# Side-chain swaps in a nanobody against a KaiB domain protein

The target is a bacterial KaiB domain-containing protein: MTQQALFKFRLYVAGDALNSVQARTNLTALCLIYLAERHEIEIVDVFLEPKRALSDGIFMTPTLVRLAPMPARSIVGNLSQTQPLLQALGLEVPAL

The starting nanobody, numbered sequentially rather than by an antibody scheme: QLQLVESGGGLVQAGGSMRLSCAASGTLFYPYMGWHRQAPGKQRELVARIGVRSTYYDDSVKGRFTISRDNTKNTVYLQMNSLKVEDTAVYYCAASPYFTRPGDSAYYQYWGQGTQVTVSS

The two are predicted to dock like this:
Amino acid sequence: MTQQALFKFRLYVAGDALNSVQARTNLTALCLIYLAERHEIEIVDVFLEPKRALSDGIFMTPTLVRLAPMPARSIVGNLSQTQPLLQALGLEVPAL
Amino acid sequence: QLQLVESGGGLVQAGGSMRLSCAASGTLFYPYMGWHRQAPGKQRELVARIGVRSTYYDDSVKGRFTISRDNTKNTVYLQMNSLKVEDTAVYYCAASPYFTRPGDSAYYQYWGQGTQVTVSS
């Protein structure tokens, strides 16, 4: 059997900063609703891994990177606007 | 909410085998489930994690431990072979919507109560 394509995300956060907490919550909720069993989310805390964030070219947090499917996309912010987020991630949804 | 119930711990001789089980209850699917362990006086450490299409094992258990998941029963297993005295610890099941670097347990959202594994020489 062929499995559906896997969405791979990396979310760069700054510890428990408000926008970082909001971004984690919003991304998690979106993935559980629209990408159940078809997603992976890696959290990279820039306070714990600052060299990694810099080498990846991340200068603002929170920043979401879609690593798969290609091409890669980046979205800065707390991910609070569901419709623009879904569109930026290439997910087709009805207008709200 | 998600509840995690562990079973299968106990006493075993070095070189022996044991299988831990973790049953998840609730309606939410969490893509990452795993096992952590904490020996007395040490920090809790990630032992094994299973995701949607991936697994991770700590170097200390590679080749001896196998993590698996049965989605029809919402249950995660840890098969532990060739057990060593150094494997003695409380083993915790955990679930999370995301993962971080292997040594960081701060982002797991749900934890079981733990089951003692004691390996005697």

All structures and binding effects here are model predictions, not experimental findings.

## The binding loops and the target's strand

What is the verdict on phenylalanine in place of the binder's Tyr32 and tryptophan in place of its Pro97: tighter, looser or the same binding?

Prediction: Much looser than the starting design. Tyr32, in the binder's CDR1 loop, rests against target Glu40, and Pro97, in CDR3, against target Thr28. The mutant loses a hydroxyl and trades a rigid proline for a bulky ring. It cannot be placed reliably on the target, so the cause stays open.

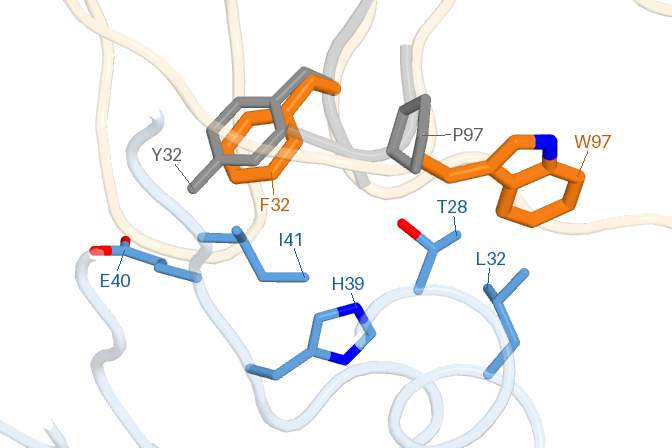
Phe32 and Trp97 on the earlier pose, with old side chains gray, new ones orange, and target Thr28, Leu32 and Glu40 blue. Each close-up shows one of several predicted models, with close polar atoms joined by dashes; the text counts only contacts that most of the models share.

Would leucine in place of Tyr98 and glycine in place of Asp104 strengthen the binder's grip?

Prediction: No, they weaken it greatly, leaving no dependable pose. In CDR3, Tyr98 lies against target Arg24, Ile41 and Ile43, while Asp104 only grazes target Leu48. Leucine may cover that patch less well than a flat ring, and glycine may loosen the loop.

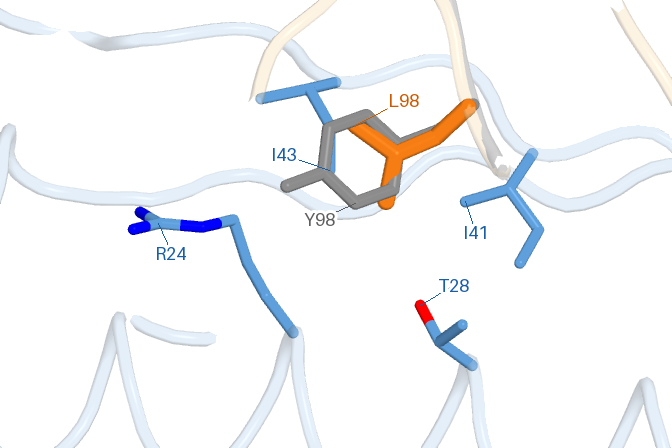
Leucine in place of Tyr98, with target Arg24, Thr28, Ile41 and Ile43.

What do tyrosine in place of Ser54 and valine in place of Arg101 do to the binder's affinity?

Prediction: They lower it sharply, and the binding mode becomes uncertain. Ser54 in CDR2 brushes target Glu40, and Arg101 in CDR3 leans on target Glu49. Added bulk beside one glutamate or a lost positive charge beside the other could be responsible.

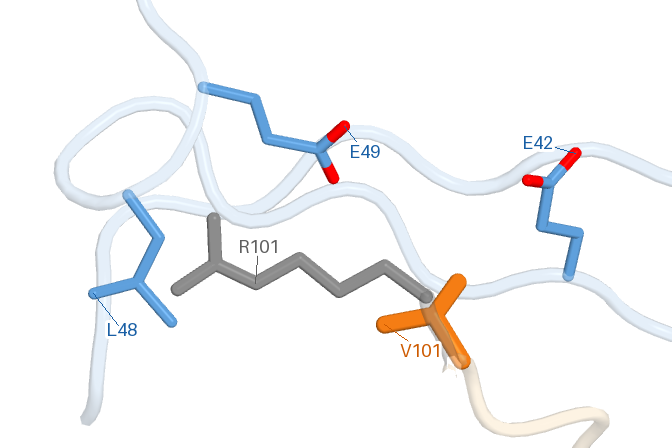
Valine in place of Arg101 on the earlier pose, with target Glu42, Leu48 and Glu49.

Is the mutant with glutamine in place of Tyr32 and histidine in place of Tyr107 a stronger or weaker binder than the best design so far?

Prediction: Far weaker, with no trustworthy placement. Tyr107 in CDR3 touches target Arg24 and Ile43 and hydrogen-bonds to Asp45. The shorter histidine may not span these partners, though losing the Tyr32 ring beside target Glu40 could also matter.

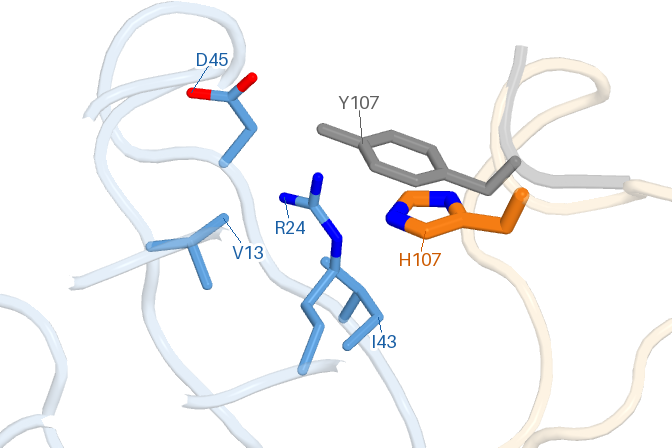
Histidine in place of Tyr107 on the earlier pose, with target Arg24, Ile43 and Asp45.

Do methionine in place of Tyr98 and asparagine in place of Phe99 help or hurt the binder?

Prediction: They hurt badly, and no clear pose emerges. Phe99 forms backbone hydrogen bonds with target Ile41 and Ile43, like a neighbouring strand in a sheet, and presses against Ile41 and Glu42. Asparagine has the same backbone groups, but the two lost rings probably help hold that pairing in position.

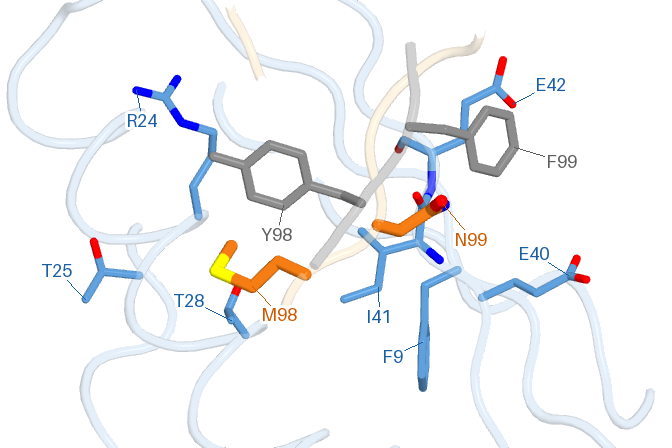
Met98 and Asn99 on the earlier pose, with target Arg24, Thr28, Ile41 and Glu42.

## Around the target's glutamates

What is the verdict on phenylalanine in place of the binder's Tyr32 and arginine in place of its Pro102: tighter, looser or the same?

Prediction: Much tighter, and both swaps carry forward. Phe32 meets target Glu40 as tyrosine does, and CDR3 position 102 makes no lasting contact before or after. Nearby, binder Val52 and Arg53 gain backbone hydrogen bonds to Glu40, and Val52 settles against it.

Removing the hydroxyl may let CDR2 sit closer, or arginine may relax CDR3 and complement an acidic surface. Neither swap can take the credit alone.

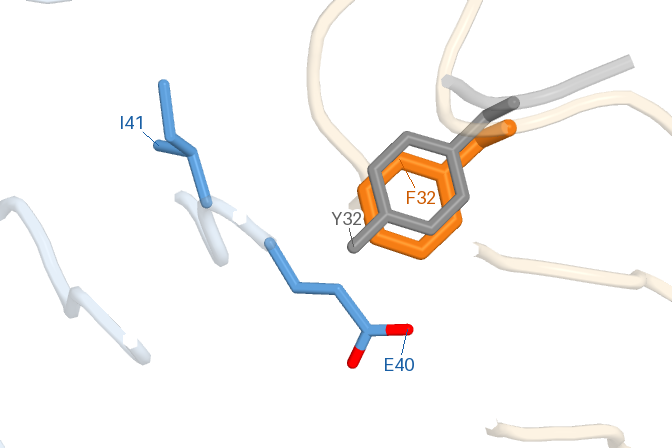
Phenylalanine in place of Tyr32, with target Glu40 and Ile41.

Would isoleucine in place of Phe32 and glycine in place of Arg53 strengthen the binder's grip?

Prediction: No, the grip is far weaker and the pose unresolved. Arg53 lies on target Leu6 and hydrogen-bonds to the backbone of Gln4, while its own backbone bonds to Glu40. Glycine removes that long side chain, and branched isoleucine may fit beside target Glu40 less well than the Phe32 ring.

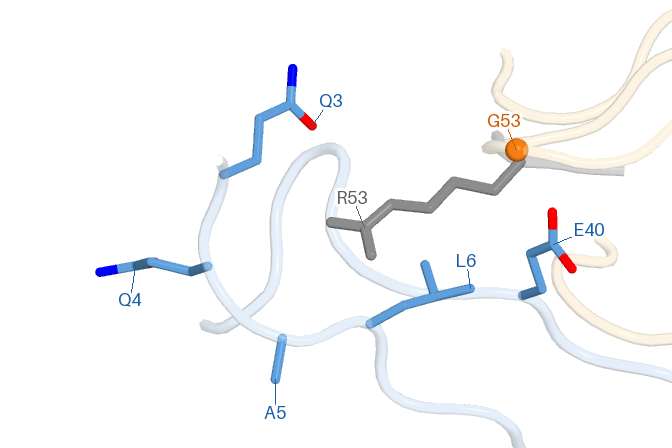
Glycine in place of Arg53 on the earlier pose, with target Gln4, Leu6 and Glu40.

What do tryptophan in place of Tyr98 and serine in place of Phe99 do to the binder's affinity?

Prediction: They lower it steeply, with no reliable fit. Besides its packing, Tyr98 now hydrogen-bonds to target Arg24. Tryptophan is larger and lacks the hydroxyl, while serine removes the ring lying on target Ile41 and Glu42. Either could unsettle the strand pairing.

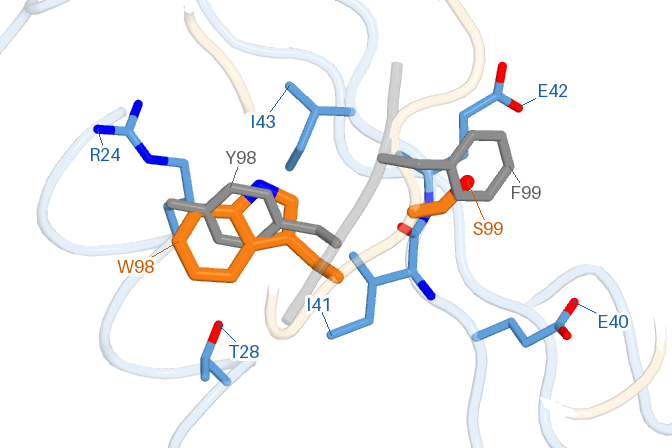
Trp98 and Ser99 on the earlier pose, with target Arg24, Ile41, Glu42 and Ile43.

Is the mutant with arginine in place of Gly51 and aspartate in place of Tyr107 a stronger or weaker binder than the best design so far?

Prediction: Far weaker, and the pose shifts. Arg51 in CDR2 only skims target Glu40, as glycine does. Asp107 gives up tyrosine's contacts with target Arg24, Ile43 and Asp45, plausibly because it is short and repelled by Asp45. Binder Arg53 and Ser54 also lose hydrogen bonds to target Glu40, and Thr100 leaves target Ile43.

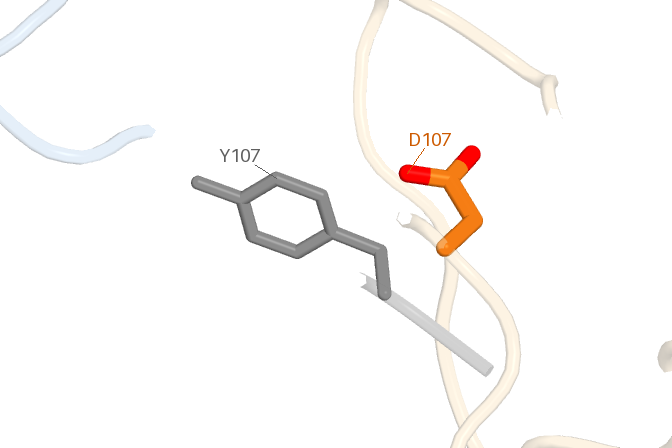
Aspartate in place of Tyr107, with the old binder laid onto the new pose and no target residue near enough to draw.

Do phenylalanine in place of Gly51 and glycine in place of Arg101 help or hurt the binder?

Prediction: They hurt greatly, and the complex has no settled arrangement. In the best design so far, Arg101 forms a salt bridge with target Glu49, despite the like charge of target Arg52 nearby. Glycine cannot make that bridge, and a ring may not fit where Gly51 grazes target Glu40.

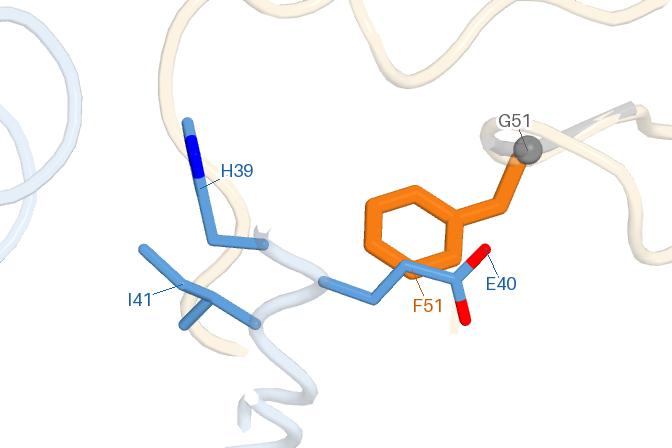
Phenylalanine in place of Gly51 on the earlier pose, with target His39, Glu40 and Ile41.

What is the verdict on histidine in place of the binder's Arg53 and asparagine in place of its Phe99: tighter, looser or the same?

Prediction: Much looser, without a convincing pose. Histidine may lack arginine's reach toward target Gln4 and Leu6, and asparagine offers little nonpolar surface to target Ile41. Repeated losses point toward Phe99, although each involves a second swap.

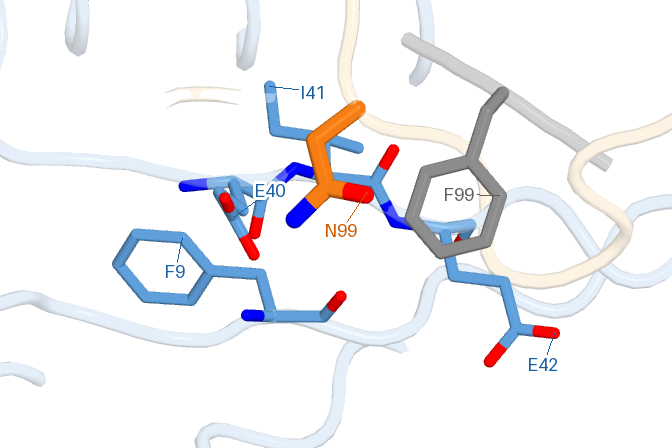
Asparagine in place of Phe99 on the earlier pose, with target Glu40, Ile41 and Glu42.

Would tyrosine in place of Phe32 and lysine in place of Arg101 strengthen the binder's grip?

Prediction: No, they weaken it greatly. Tyr32 stays against target Glu40 and adds a hydrogen bond to the backbone of Ile41. Lys101, however, drops the salt bridge to target Glu49 and rests on Glu42. Binder Val52 and Ser54 lose hydrogen bonds to target Glu40, as does Arg53 to target Gln4. Positive charge alone may not replace arginine's longer, forked side chain.

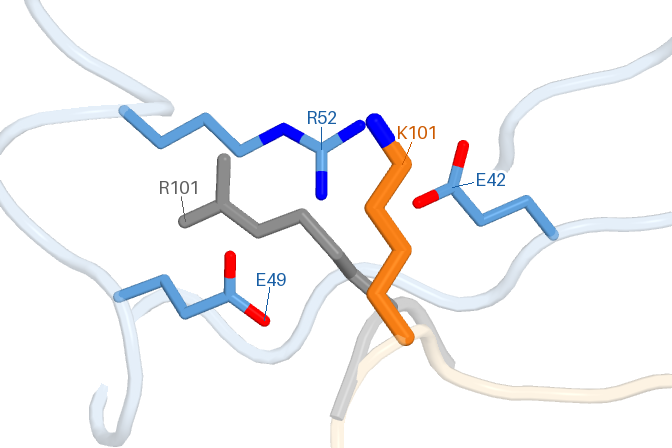
Lysine in place of Arg101, with target Glu42, Glu49 and Arg52.

## The target's Glu37 loop and neighbouring helix

What do tyrosine in place of Phe32 and asparagine in place of Val52 do to the binder's affinity?

Prediction: They raise it, and both carry forward. Tyr32 exchanges packing against target Glu40 for a hydrogen bond to the backbone of Ile41. Asn52 leaves valine's partners, target Leu6 and Glu40, to lie against Glu37 and bond to the backbone of His39.

These bonds apparently outweigh losses elsewhere: binder Phe29 and Pro31 ease away from target Glu37 and His39, and Arg53 loses its backbone bond to target Glu40. Since tyrosine also appears in the previous mutant, the accompanying swap seems decisive.

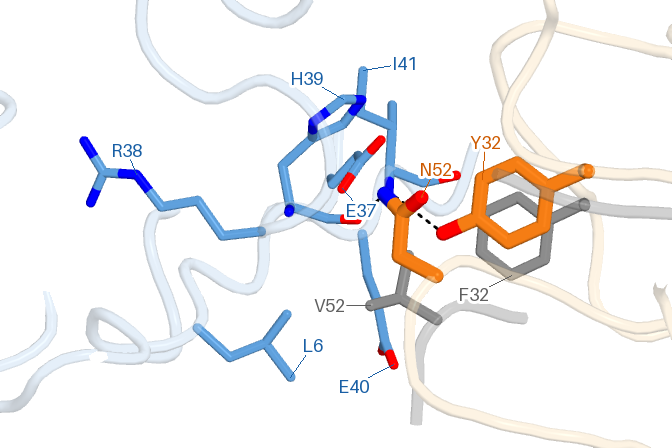
Asn52 and Tyr32, with target Leu6, Glu37, His39, Glu40 and Ile41.

Is the mutant with methionine in place of Tyr30 and tryptophan in place of Pro97 a stronger or weaker binder than the best design so far?

Prediction: Stronger, and both swaps are kept. Tyr30 in CDR1 only brushes target Leu32, and Met30 has no persistent contact. Trp97 keeps proline's contact with target Thr28 and extends to Leu32, so broader nonpolar coverage of the helix is a plausible cause. Trp97 also appears in the much weaker first mutant, so its value may depend on its surroundings.

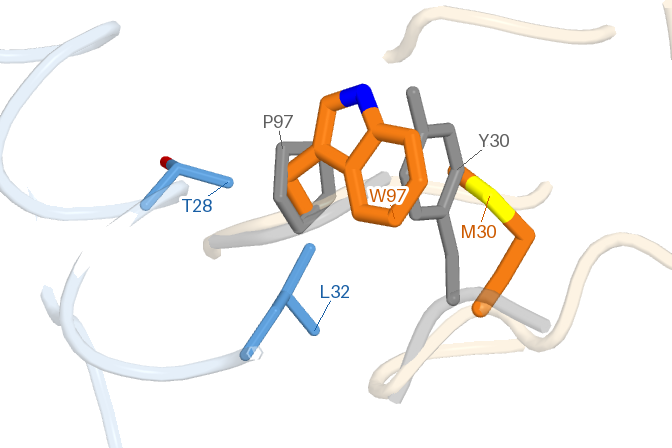
Trp97 and Met30, with target Thr28 and Leu32.

## Around the target's Asp45 and Leu48

Do leucine in place of Phe99 and isoleucine in place of Tyr107 help or hurt the binder?

Prediction: They hurt severely, leaving the pose in doubt. Phe99 lies along the target strand, and Tyr107 spans target Arg24, Ile43 and Asp45. Both replacements are nonpolar, which suggests that ring shape or the hydrogen bond to Asp45 matters beyond hydrophobicity.

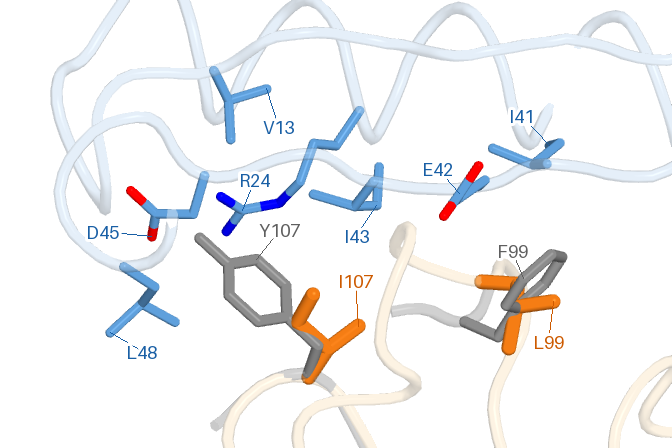
Ile107 and Leu99 on the earlier pose, with target Arg24, Ile41, Ile43 and Asp45.

What is the verdict on asparagine in place of the binder's Ser54 and phenylalanine in place of its Asp104: tighter, looser or the same?

Prediction: Much looser. Asn54 keeps serine's hydrogen bond to target Glu40, while Phe104 loses aspartate's contact with target Leu48. That modest change does not explain so large a drop.

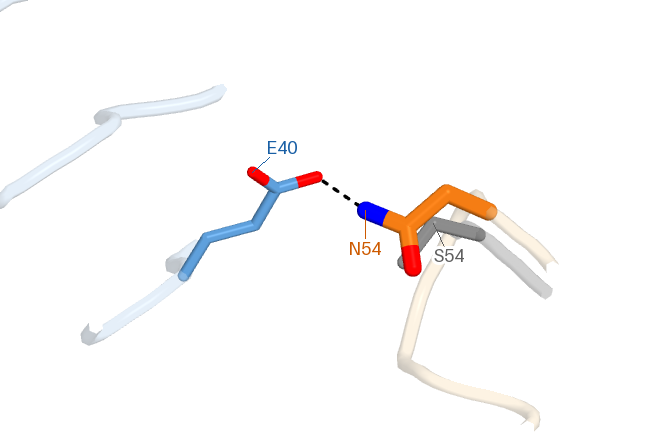
Asparagine in place of Ser54, with target Glu40.

Would tyrosine in place of Phe29 and glutamate in place of Tyr107 strengthen the binder's grip?

Prediction: No, they weaken it. Tyr29 in CDR1 meets target Glu37 more fully than phenylalanine does, but Glu107 loses hold of target Arg24, Ile43 and Asp45, perhaps through repulsion from Asp45. Binder Tyr98 also loses its hydrogen bond to Arg24, and Asp104 its contact with target Leu48.

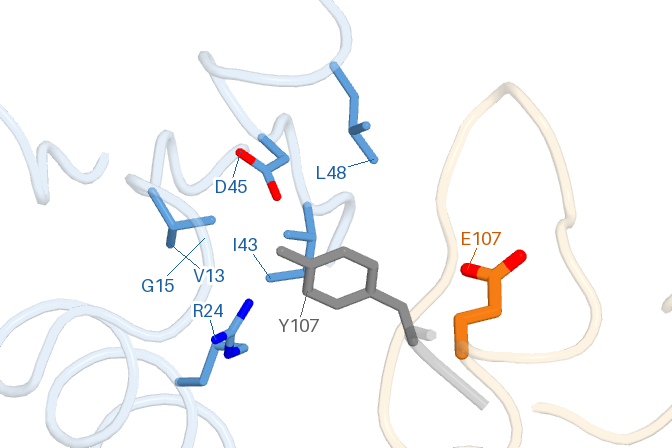
Glutamate in place of Tyr107, with target Arg24, Ile43, Asp45 and Leu48.

What do lysine in place of Arg101 and aspartate in place of Tyr107 do to the binder's affinity?

Prediction: They lower it sharply. Lys101 loses the salt bridge and merely skims target Glu42, Glu49 and Arg52, while Asp107 keeps none of tyrosine's contacts. The links from Tyr98's hydrogen bond to target Arg24 and from Asp104 to target Leu48 break again, suggesting that Tyr107 supports its neighbours.

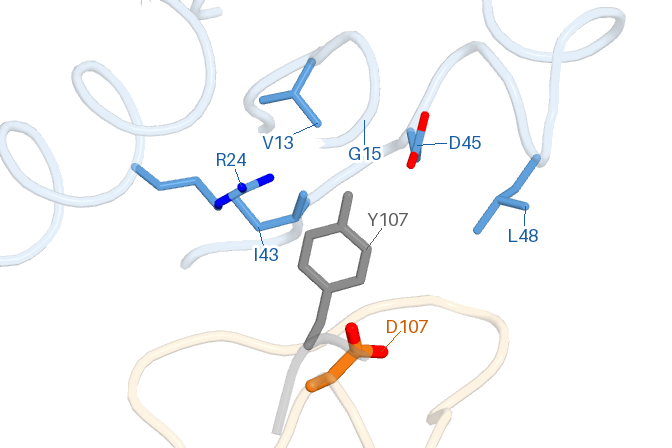
Aspartate in place of Tyr107, with target Arg24, Ile43, Asp45 and Leu48.

## The whole interface

The best design overall differs from the start by Met30, Asn52, Trp97 and Arg102, with tyrosine back at position 32. It is predicted to bind far better than the start, through a confidently modelled interface.

Its sequence: QLQLVESGGGLVQAGGSMRLSCAASGTLFMPYMGWHRQAPGKQRELVARIGNRSTYYDDSVKGRFTISRDNTKNTVYLQMNSLKVEDTAVYYCAASWYFTRRGDSAYYQYWGQGTQVTVSS

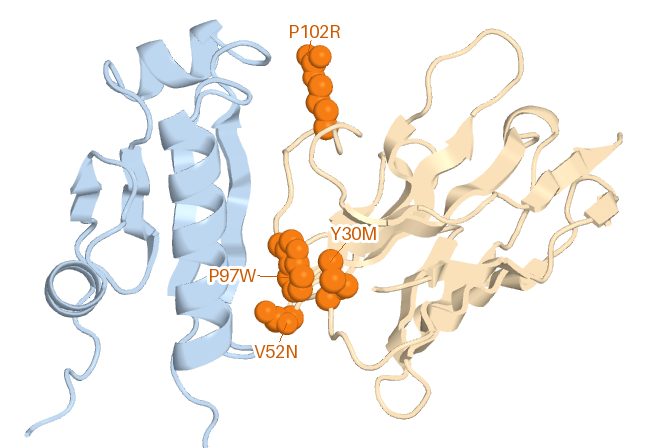
The final complex, with the target pale blue, the binder pale orange and side chains that differ from the start as orange spheres.

Because every mutant carries two swaps, preferences at single positions are inferences. The predictions favor a CDR3 that pairs its backbone with target Ile41 and Ile43 and surrounds that strand with rings: phenylalanine at 99, and tyrosines at 98 and 107 that also hydrogen-bond to target Arg24 and Asp45. On the flanks, they favor a large ring at 97 against the target helix, arginine at 101 for target Glu49, and aspartate kept at 104. Binder Met30 and Arg102 accompany predicted gains without steady contacts of their own.

In CDR1 and CDR2, they favor hydrogen bonds to the target's backbone, from Tyr32 to Ile41, Asn52 to His39 and Arg53 to Gln4, with a small serine at 54 for target Glu40. The predictions argue against acidic residues at binder position 107, stripping the rings from 98, 99 or 107, shortening the arginines at 53 or 101, and adding bulk at 51 or 54.